# Editing a minibinder against a DUF1987 protein

The starting design was a 66-residue minibinder, modelled with its N-terminal loop and first helix lying against its target, a DUF1987 domain-containing protein from Bacteroidota. Nothing here was measured: every structure and outcome is a computed prediction.

Target sequence: MSDLKTSEKLVIEPTFTTPEIIFDPSNNRFFIGGNSYPENSLKFYSPVLAWLEQFVQRHTPRPEPLVLEVKLEYFNTSTAKVLLDLFRHFEALHEKGQPVQIRWVYLQEDTEMEDAGLDYQAAVKVPFELVPINDPEA

Starting binder: VNNDDREVTRFDLLLIILETVYSDWFREHGIDIEAVLNRAVADFPTEEEKERYIRAFIPRFEAAIQ

Computed backbone of the complex, before any changes:
């Protein structure tokens, strides 16, 4: 057991303006979904980024991929910046030898979200899959 | 349709990505790329023209700093 923090999870329930976040290493579940336009993005996201920083520092690579699912319906400019910082933590895991993938999940008719996914895909250095869906509950 | 200024535009997203990916370079050279590019597109009549501008700018910038 490399450290106790890799089994500890972070769970944030969604609100009207902030996403659901589930970072659960024990169950290999990494998820951010819903809407993201917090009044104070630093206040909302600081504990999320701090959790990821500790996780990256203490994580021992394993053969099973870590898959981050991003299923945002709406996000603002400050979230766009935070998403890059969040993705850089997964890039850091990948550089340590951990297989990682990011899944960008969006309704197939949502061309704005599709285009955002393509721009992030071009900018990040880990496998980044665009996943169009027909059903918001998929 | 409501124009919510909290929603990120394509130009803004690409500018954020550019600034973040090359932040060390811009800091080293004393360049406020957000201010530079917002000024460059300030008189553009549509978001599509702003997006086209920054999409053309990025590869030229990348080539120039090689």
């Amino acid at each position: 057991m490399s450290d106790l923090k890799t089994s500890e999870k972070l769970v944030i329930e969604p609100t009207f303006t902030t996403p659901e976040i589930i970072f659960d290493p024990s169950n290999n579940r990494f998820f951010i979904g819903g809407n993201s336009y917090p009044e104070n993005s630093l206040k909302f996201y600081s504990p999320v980024l701090a959790w990821l920083e500790q996780f990256v520092q203490r994580h021992t690579p394993r053969p099973e991929p870590l898959v981050l699912e991003v299923k945002l319906e709406y996000f603002n400019t400050s979230t766009a910046k935070v998403l890059l910082d969040l993705f850089r933590h997964f890039e850091a895991l990948h550089e340590k030898g951990q297989p990682v993938q990011i899944r960008w999940v969006y309704l197939q008719e949502d061309t704005e979200m599709e285009d955002a996914g393509l721009d992030y895909q071009a900018a990040v250095k880990v496998p980044f899959e665009l996943v169009p869906i027909n059903d918001p509950e998929a | 349709v409501n124009n919510d200024d909290r929603e990120v535009t394509r130009f803004d997203l690409l500018l954020i990505i550019l600034e973040t990916v090359y932040s060390d370079w811009f800091r080293e050279h004393g360049i406020d790329i957000e201010a530079v590019l917002n000024r460059a597109v300030a008189d553009f009549p549509t978001e599509e023209e702003k997006e086209r501008y920054i999409r053309a700018f990025i590869p030229r910038f990348e080539a120039a700093i090689q």

In the binder's loop, E7 rested on target Y74, and V8 on target F75 and T77. Along helix 1, binder L13, I16, I17 and T20 covered a surface that included target A80, L84, A116, Y120 and A123. Binder R10 and, from helix 3, R55 formed salt bridges with target D119. Below, residues belong to the binder unless marked as the target's.

## Mutant 1: positions 7, 8 and 59

Swapping E to P at position 7, V to P at position 8 and P to A at position 59 gave a stronger predicted binder. P7 kept the contact with target Y74, while P8 added target N76 to F75 and T77. Position 59, in helix 3, stayed off the interface. Proline restricts the backbone, so the pair may have steadied the loop, though no edit was tested alone. All three were carried forward in the running best.

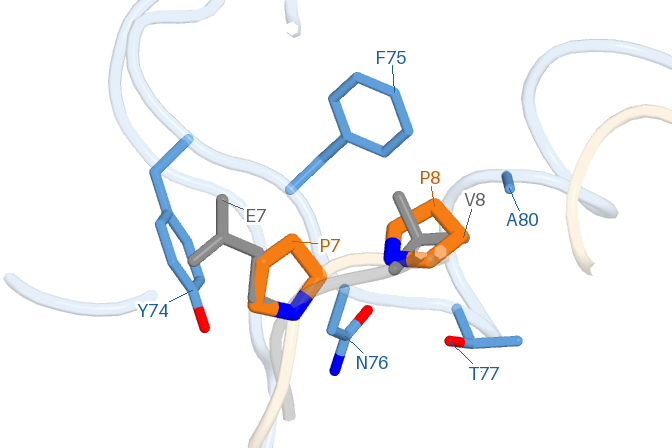
V to P at position 8 and E to P at position 7, with old side chains gray, new ones orange and target Y74, F75, N76 and T77 blue. In every panel, a dashed line is a polar contact in that particular model; a bond that most other predictions lack is treated as absent in the text.

## Mutant 2: positions 21, 23 and 34

Changing V to D at position 21, S to R at position 23 and E to A at position 34 badly hurt predicted binding. V21 in helix 1 had only grazed target R88, and the other two had made no lasting contact. The mutant could not be placed reliably on the target, and the contacts do not explain why.

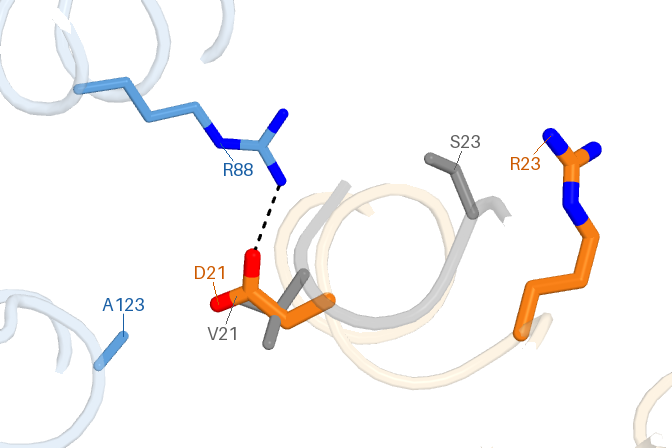
V to D at position 21 and S to R at position 23, with target R88 and A123.

## Mutant 3: positions 7 and 10

Introducing P to R at position 7 and R to E at position 10 sharply lowered predicted binding. P7 had leaned on target Y74, and R10 in the running best had paired with target D115. No dependable bound structure emerged. Glutamate would plausibly be repelled by that acidic patch, although losing the proline may also have mattered.

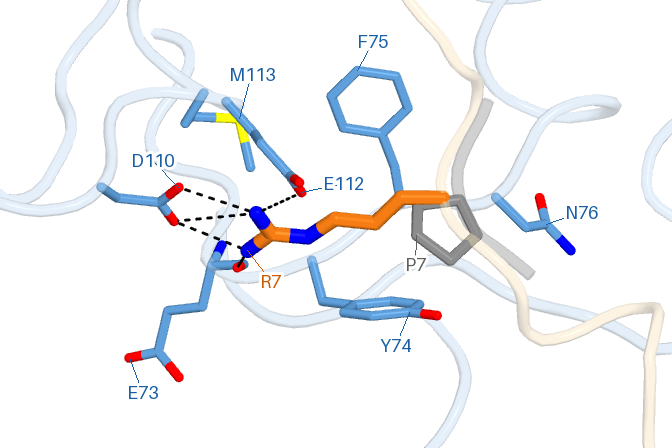
P to R at position 7, with target E73, Y74, F75 and E112.

## Mutant 4: positions 8 and 20

With P to A at position 8 and T to D at position 20, modelled engagement with the target faded dramatically. P8 had nestled against target F75, N76 and T77, and T20 against target L84. The new complex was too uncertain to read, so a looser loop and an added charge both remained possible causes.

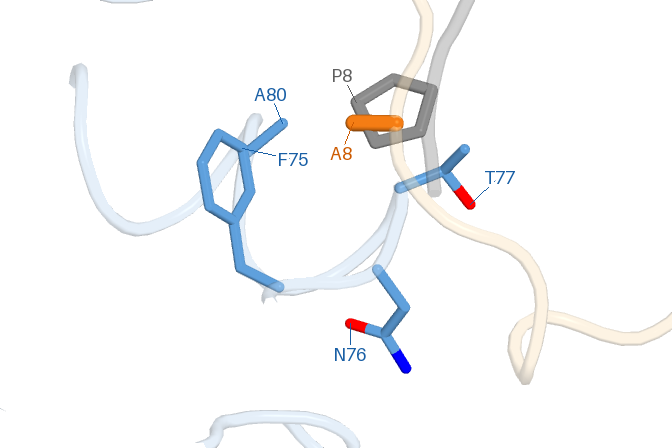
P to A at position 8, with target F75, N76, T77 and A80.

## Mutant 5: positions 20 and 21

With T to D at position 20 and V to D at position 21 in place, predicted binding was weaker than for the running best. Both aspartates formed salt bridges with target R88, but D20, still against target L84, also sat near the like charge of target D85. L14 and R55 lost their hold on target D119. Those costs may have outweighed the new pairings in this design.

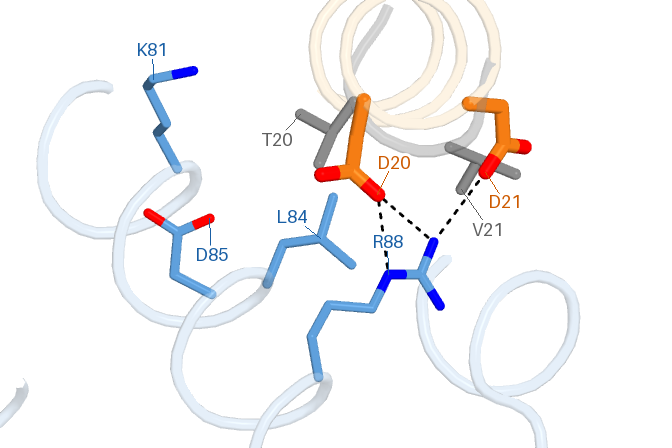
T to D at position 20 and V to D at position 21, with target L84, D85 and R88.

## Mutant 6: positions 21 and 44

In the mutant with V to D at position 21 and F to L at position 44, predicted recognition of the target was greatly improved over the running best. D21 turned a glancing contact with target R88 into a salt bridge, and the R6 backbone gained a hydrogen bond to target T77, while L14 and I17 came off target D119. Loop position 44 had no regular contact either way.

An acid suits arginine, but D21 had also appeared in two losing mutants, so its value probably depended on the accompanying edits. Both edits joined the running best.

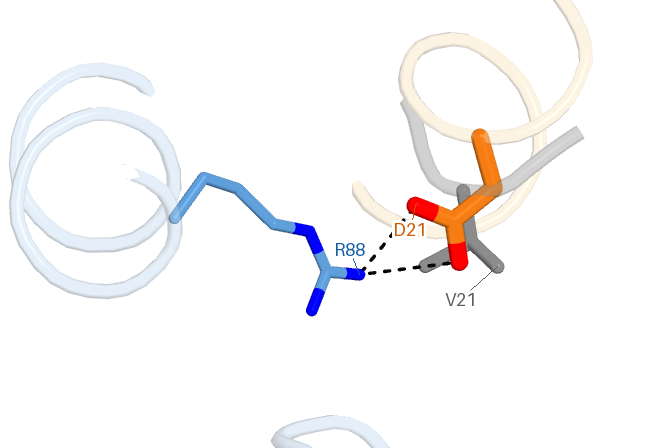
V to D at position 21, with target R88.

## Mutant 7: positions 2, 10 and 16

Swapping N to R at position 2, R to Q at position 10 and I to V at position 16 left a weaker predicted binder. R2 reached target T77, and V16 stayed on target K81. Neutral Q10, however, replaced salt bridges to target D115 and D119 with a hydrogen bond to the latter. The missing charge may have been costly, as may hydrogen bonds lost from D4 and R6.

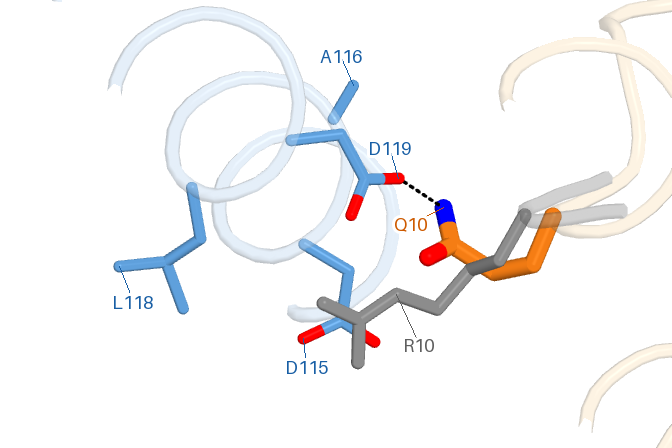
R to Q at position 10, with target D115 and D119.

## Mutant 8: positions 4, 8 and 10

Changing D to Q at position 4, P to I at position 8 and R to Q at position 10 hurt predicted binding. Q4 traded hydrogen bonds with target S78 for a backbone bond to target N76. I8 missed target N76 and A80, which proline had touched, and Q10 again gave up the salt bridges. R6 also let go of target T77, leaving several plausible causes.

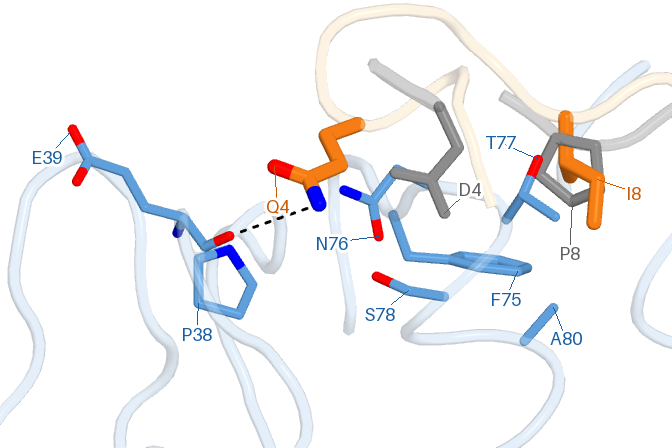
P to I at position 8 and D to Q at position 4, with target F75, N76, T77 and S78.

## Mutant 9: positions 4 and 5

Introducing D to E at position 4 and D to G at position 5 lowered computed binding. The longer E4 kept its charge but lost touch with target T77 and S78. G5 dropped a backbone hydrogen bond to target Y74, and R6 lost one to target T77. Glycine's flexibility may have helped unsettle the loop.

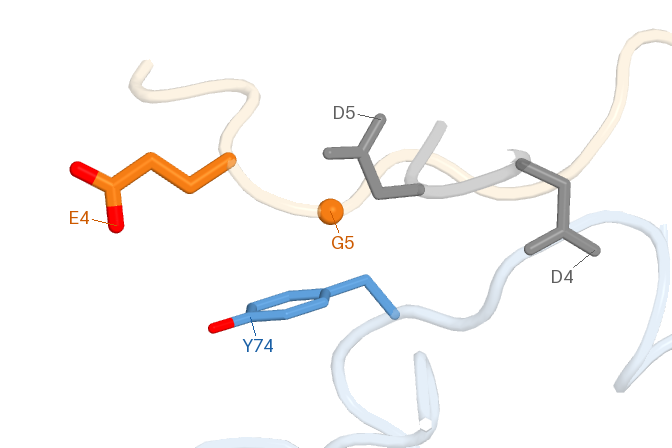
D to E at position 4 and D to G at position 5, with target Y74 and the old binder overlaid on the new pose.

## Mutant 10: positions 3 and 20

With N to V at position 3 and T to D at position 20, modelled engagement with the target intensified. Loop position 3 remained off the interface. D20 stayed against target L84 and exchanged threonine's hydrogen bond to target K81 for a salt bridge with target R88. I16 picked up target A80, while D4 lost its bond to the backbone of target S78.

A second acid beside target R88 plausibly helped, but the same pair had lost in mutant 5, which lacked V3 and L44, so context evidently mattered. Both edits were kept in the running best.

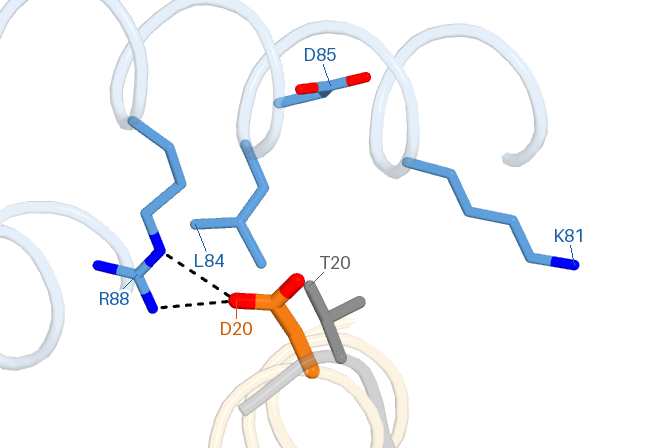
T to D at position 20, with target K81, L84, D85 and R88.

## Mutant 11: positions 8 and 16

With P to M at position 8 and I to V at position 16 in place, predicted binding was much weaker than for the running best. M8 touched the same target residues as proline, yet the R6 backbone abandoned target T77 for target Y74. The smaller V16 lost target A80. This suggests that proline's effect on loop shape mattered beyond the surface it covered.

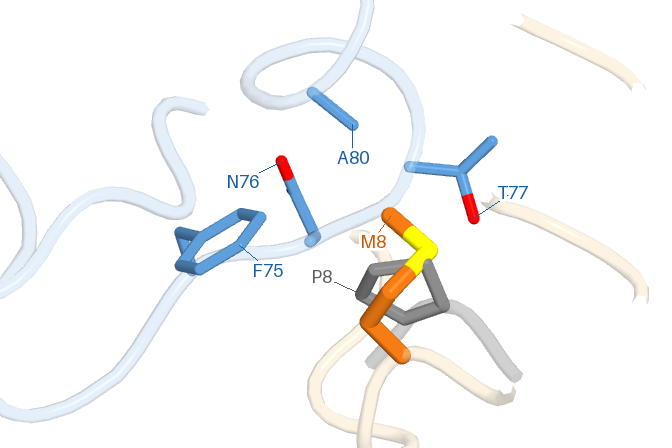
P to M at position 8, with target F75, N76, T77 and A80.

## Mutant 12: positions 5, 20 and 25

In the mutant with D to N at position 5, D to S at position 20 and W to Y at position 25, predicted recognition was poorer than in the running best. N5 found target Y37 and Y74, but R6 lost its backbone bonds to target T77. Small, neutral S20 merely brushed target L84 and R88, with no salt bridge. Either loss could account for the decline, while position 25 stayed clear of the target.

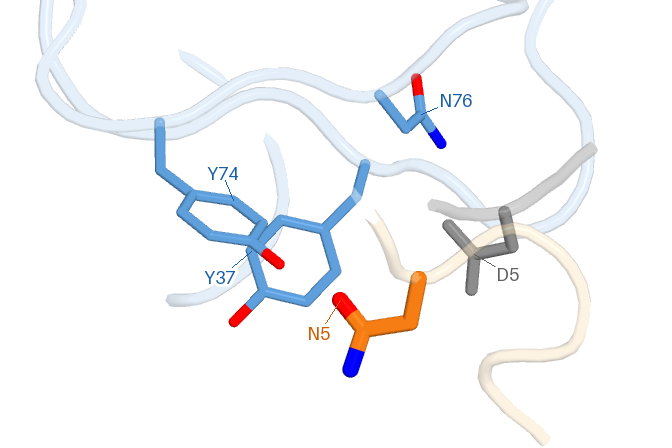
D to N at position 5, with target Y37, Y74 and N76.

## Mutant 13: positions 5 and 8

Swapping D to N at position 5 and P to F at position 8 produced a far weaker predicted binder. N5 again met target Y37 and Y74. Bulky F8 bonded backbone to backbone with target F75 and reached target A116, but left target N76, T77 and A80. Although N2 and V3 gained contacts, these apparently could not make up for a rearranged loop in which R6 no longer bonded to target T77.

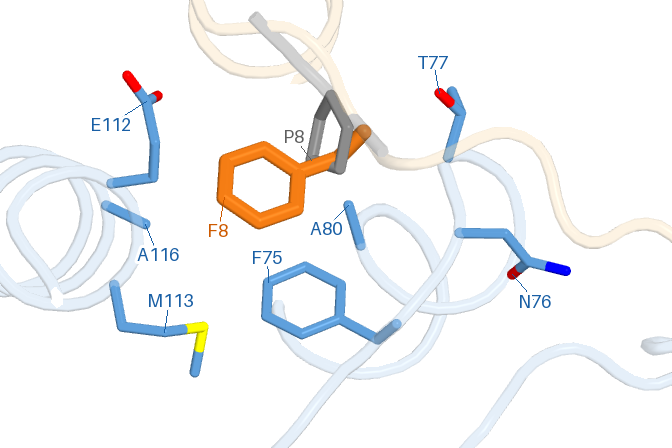
P to F at position 8, with target F75, N76, T77 and A116.

## Mutant 14: positions 4, 6 and 10

Changing D to N at position 4, R to S at position 6 and R to Y at position 10 severely hurt predicted binding. The backbone bond from position 4 moved from target T77 to N76. S6 preserved the bonds to target T77, which use the binder's main chain. Y10 lay against target E112 and hydrogen-bonded to target D115 but could form no salt bridges, making the lost charge a likely contributor.

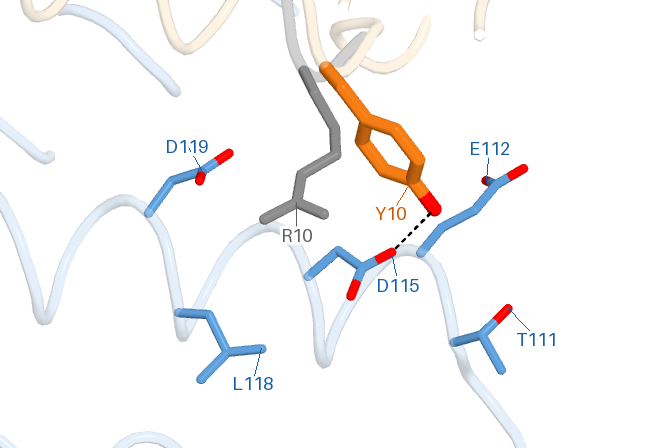
R to Y at position 10, with target E112, D115 and D119.

## Mutant 15: positions 2, 8 and 16

Introducing N to R at position 2, P to V at position 8 and I to V at position 16 lowered expected binding. R2 found no stable partner, and V16 added target L84 to A80 and K81. V8 gained a backbone bond with target F75 but lost target N76 and A80. Once more, proline's removal coincided with R6 detaching from target T77.

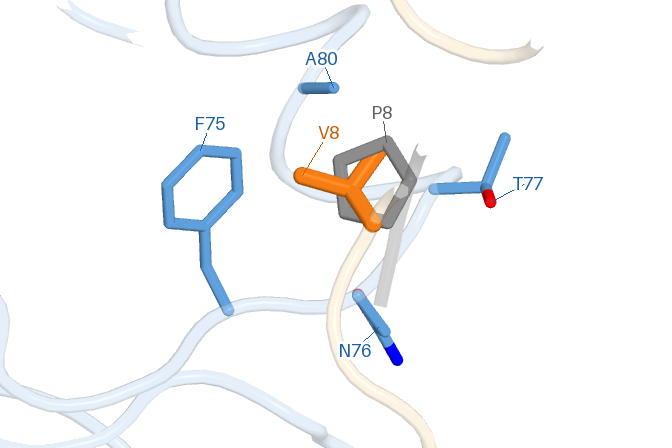
P to V at position 8, with target F75, N76, T77 and A80.

## Mutant 16: positions 5, 14 and 16

With D to R at position 5, L to F at position 14 and I to L at position 16, modelled engagement faded. R5 reached target Y37 and Y74, and L16 added target L84. F14 settled on target D119, which L14 had left free, and R55 lost its salt bridge there. An aromatic ring is probably a poor substitute for that charged partner.

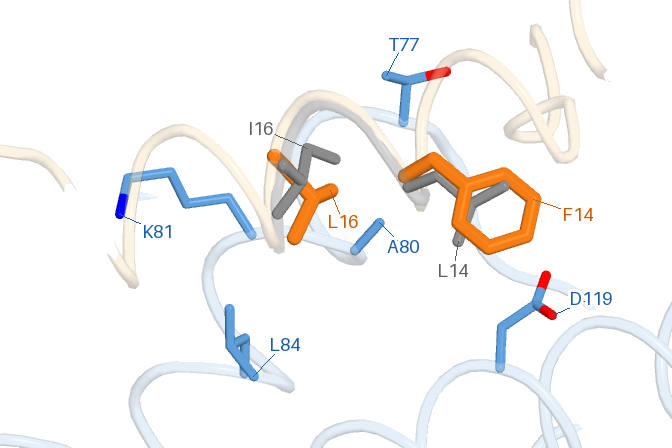
I to L at position 16 and L to F at position 14, with target A80, K81, L84 and D119.

## Mutant 17: positions 10 and 21

With R to K at position 10 and D to Q at position 21 in place, predicted binding was far weaker than for the running best. K10 kept the salt bridge to target D119 but only hydrogen-bonded to the backbone of target D115. Q21 lost target R88, and R55 lost target D119. Lysine may span the two acids less well than arginine's broad tip, though pairings failed at both ends of the helix.

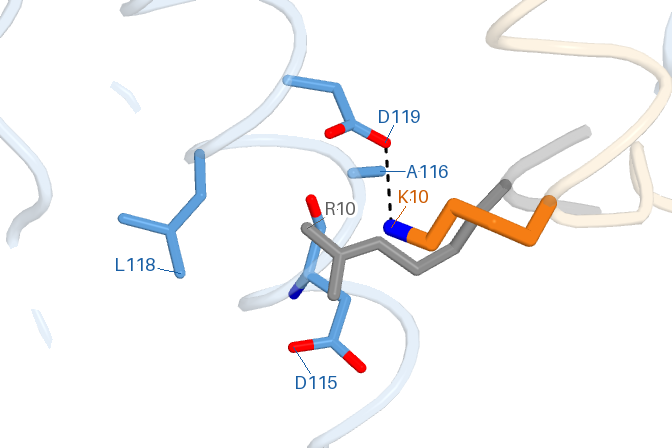
R to K at position 10, with target D115 and D119.

## Mutant 18: positions 5, 8 and 17

In the mutant with D to I at position 5, P to M at position 8 and I to H at position 17, predicted recognition was much poorer than in the running best. D5 had only skimmed target N76, but P8 had sat on the patch around target F75, and I17 on target A123. With no trustworthy complex to inspect, a loosened loop and a polar ring facing alanine are only possible explanations.

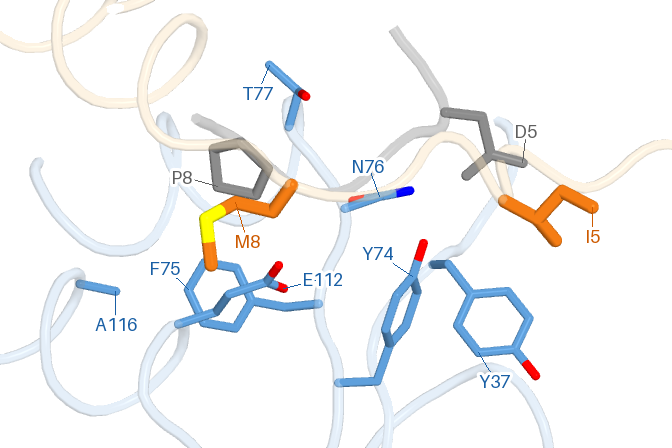
P to M at position 8 and D to I at position 5, with target Y37, Y74, F75 and T77.

## What this target wants from a binder

The best design was mutant 10, which combined the edits of mutants 1, 6 and 10 and was predicted to bind far better than the start, with a confidently modelled interface.

Final binder: VNVDDRPPTRFDLLLIILEDDYSDWFREHGIDIEAVLNRAVADLPTEEEKERYIRAFIARFEAAIQ

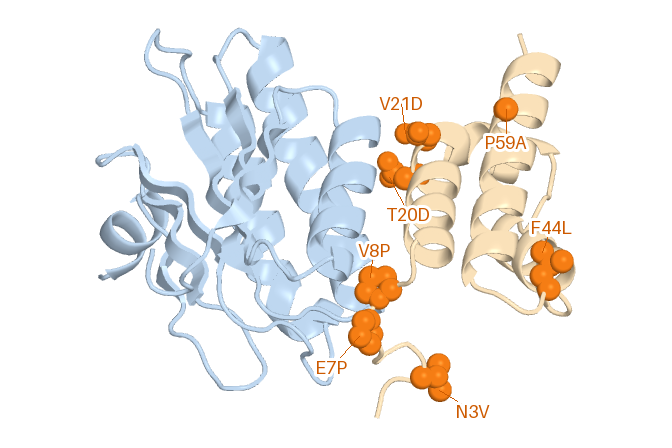
The whole final complex, with the target pale blue, the binder pale orange and side chains that differ from the start as orange spheres.

The predictions favor a firmly shaped loop, with P7 on target Y74, P8 on target F75, N76, T77 and A80, and the backbone at positions 4 and 6 bonded to target T77. Along helix 1, they favor aliphatic side chains in the middle: L13 on target A116 and Y120, I16 on target A80 and K81, and I17 on target A123. Complementary charges flank these, with R10 spanning target D115 and D119, R55 also pairing with target D119, and D20 and D21 meeting target R88. Those aspartates were favored only in designs that also carried L44, which the contacts do not explain.

Because edits always came in groups, single-position lessons remain inferences. Still, the predictions argue against replacing P8 or R10, neutralizing the acids facing target R88, or crowding target D119 with an aromatic ring. Extra loop contacts brought no predicted gain when the backbone bonds to target T77 were lost.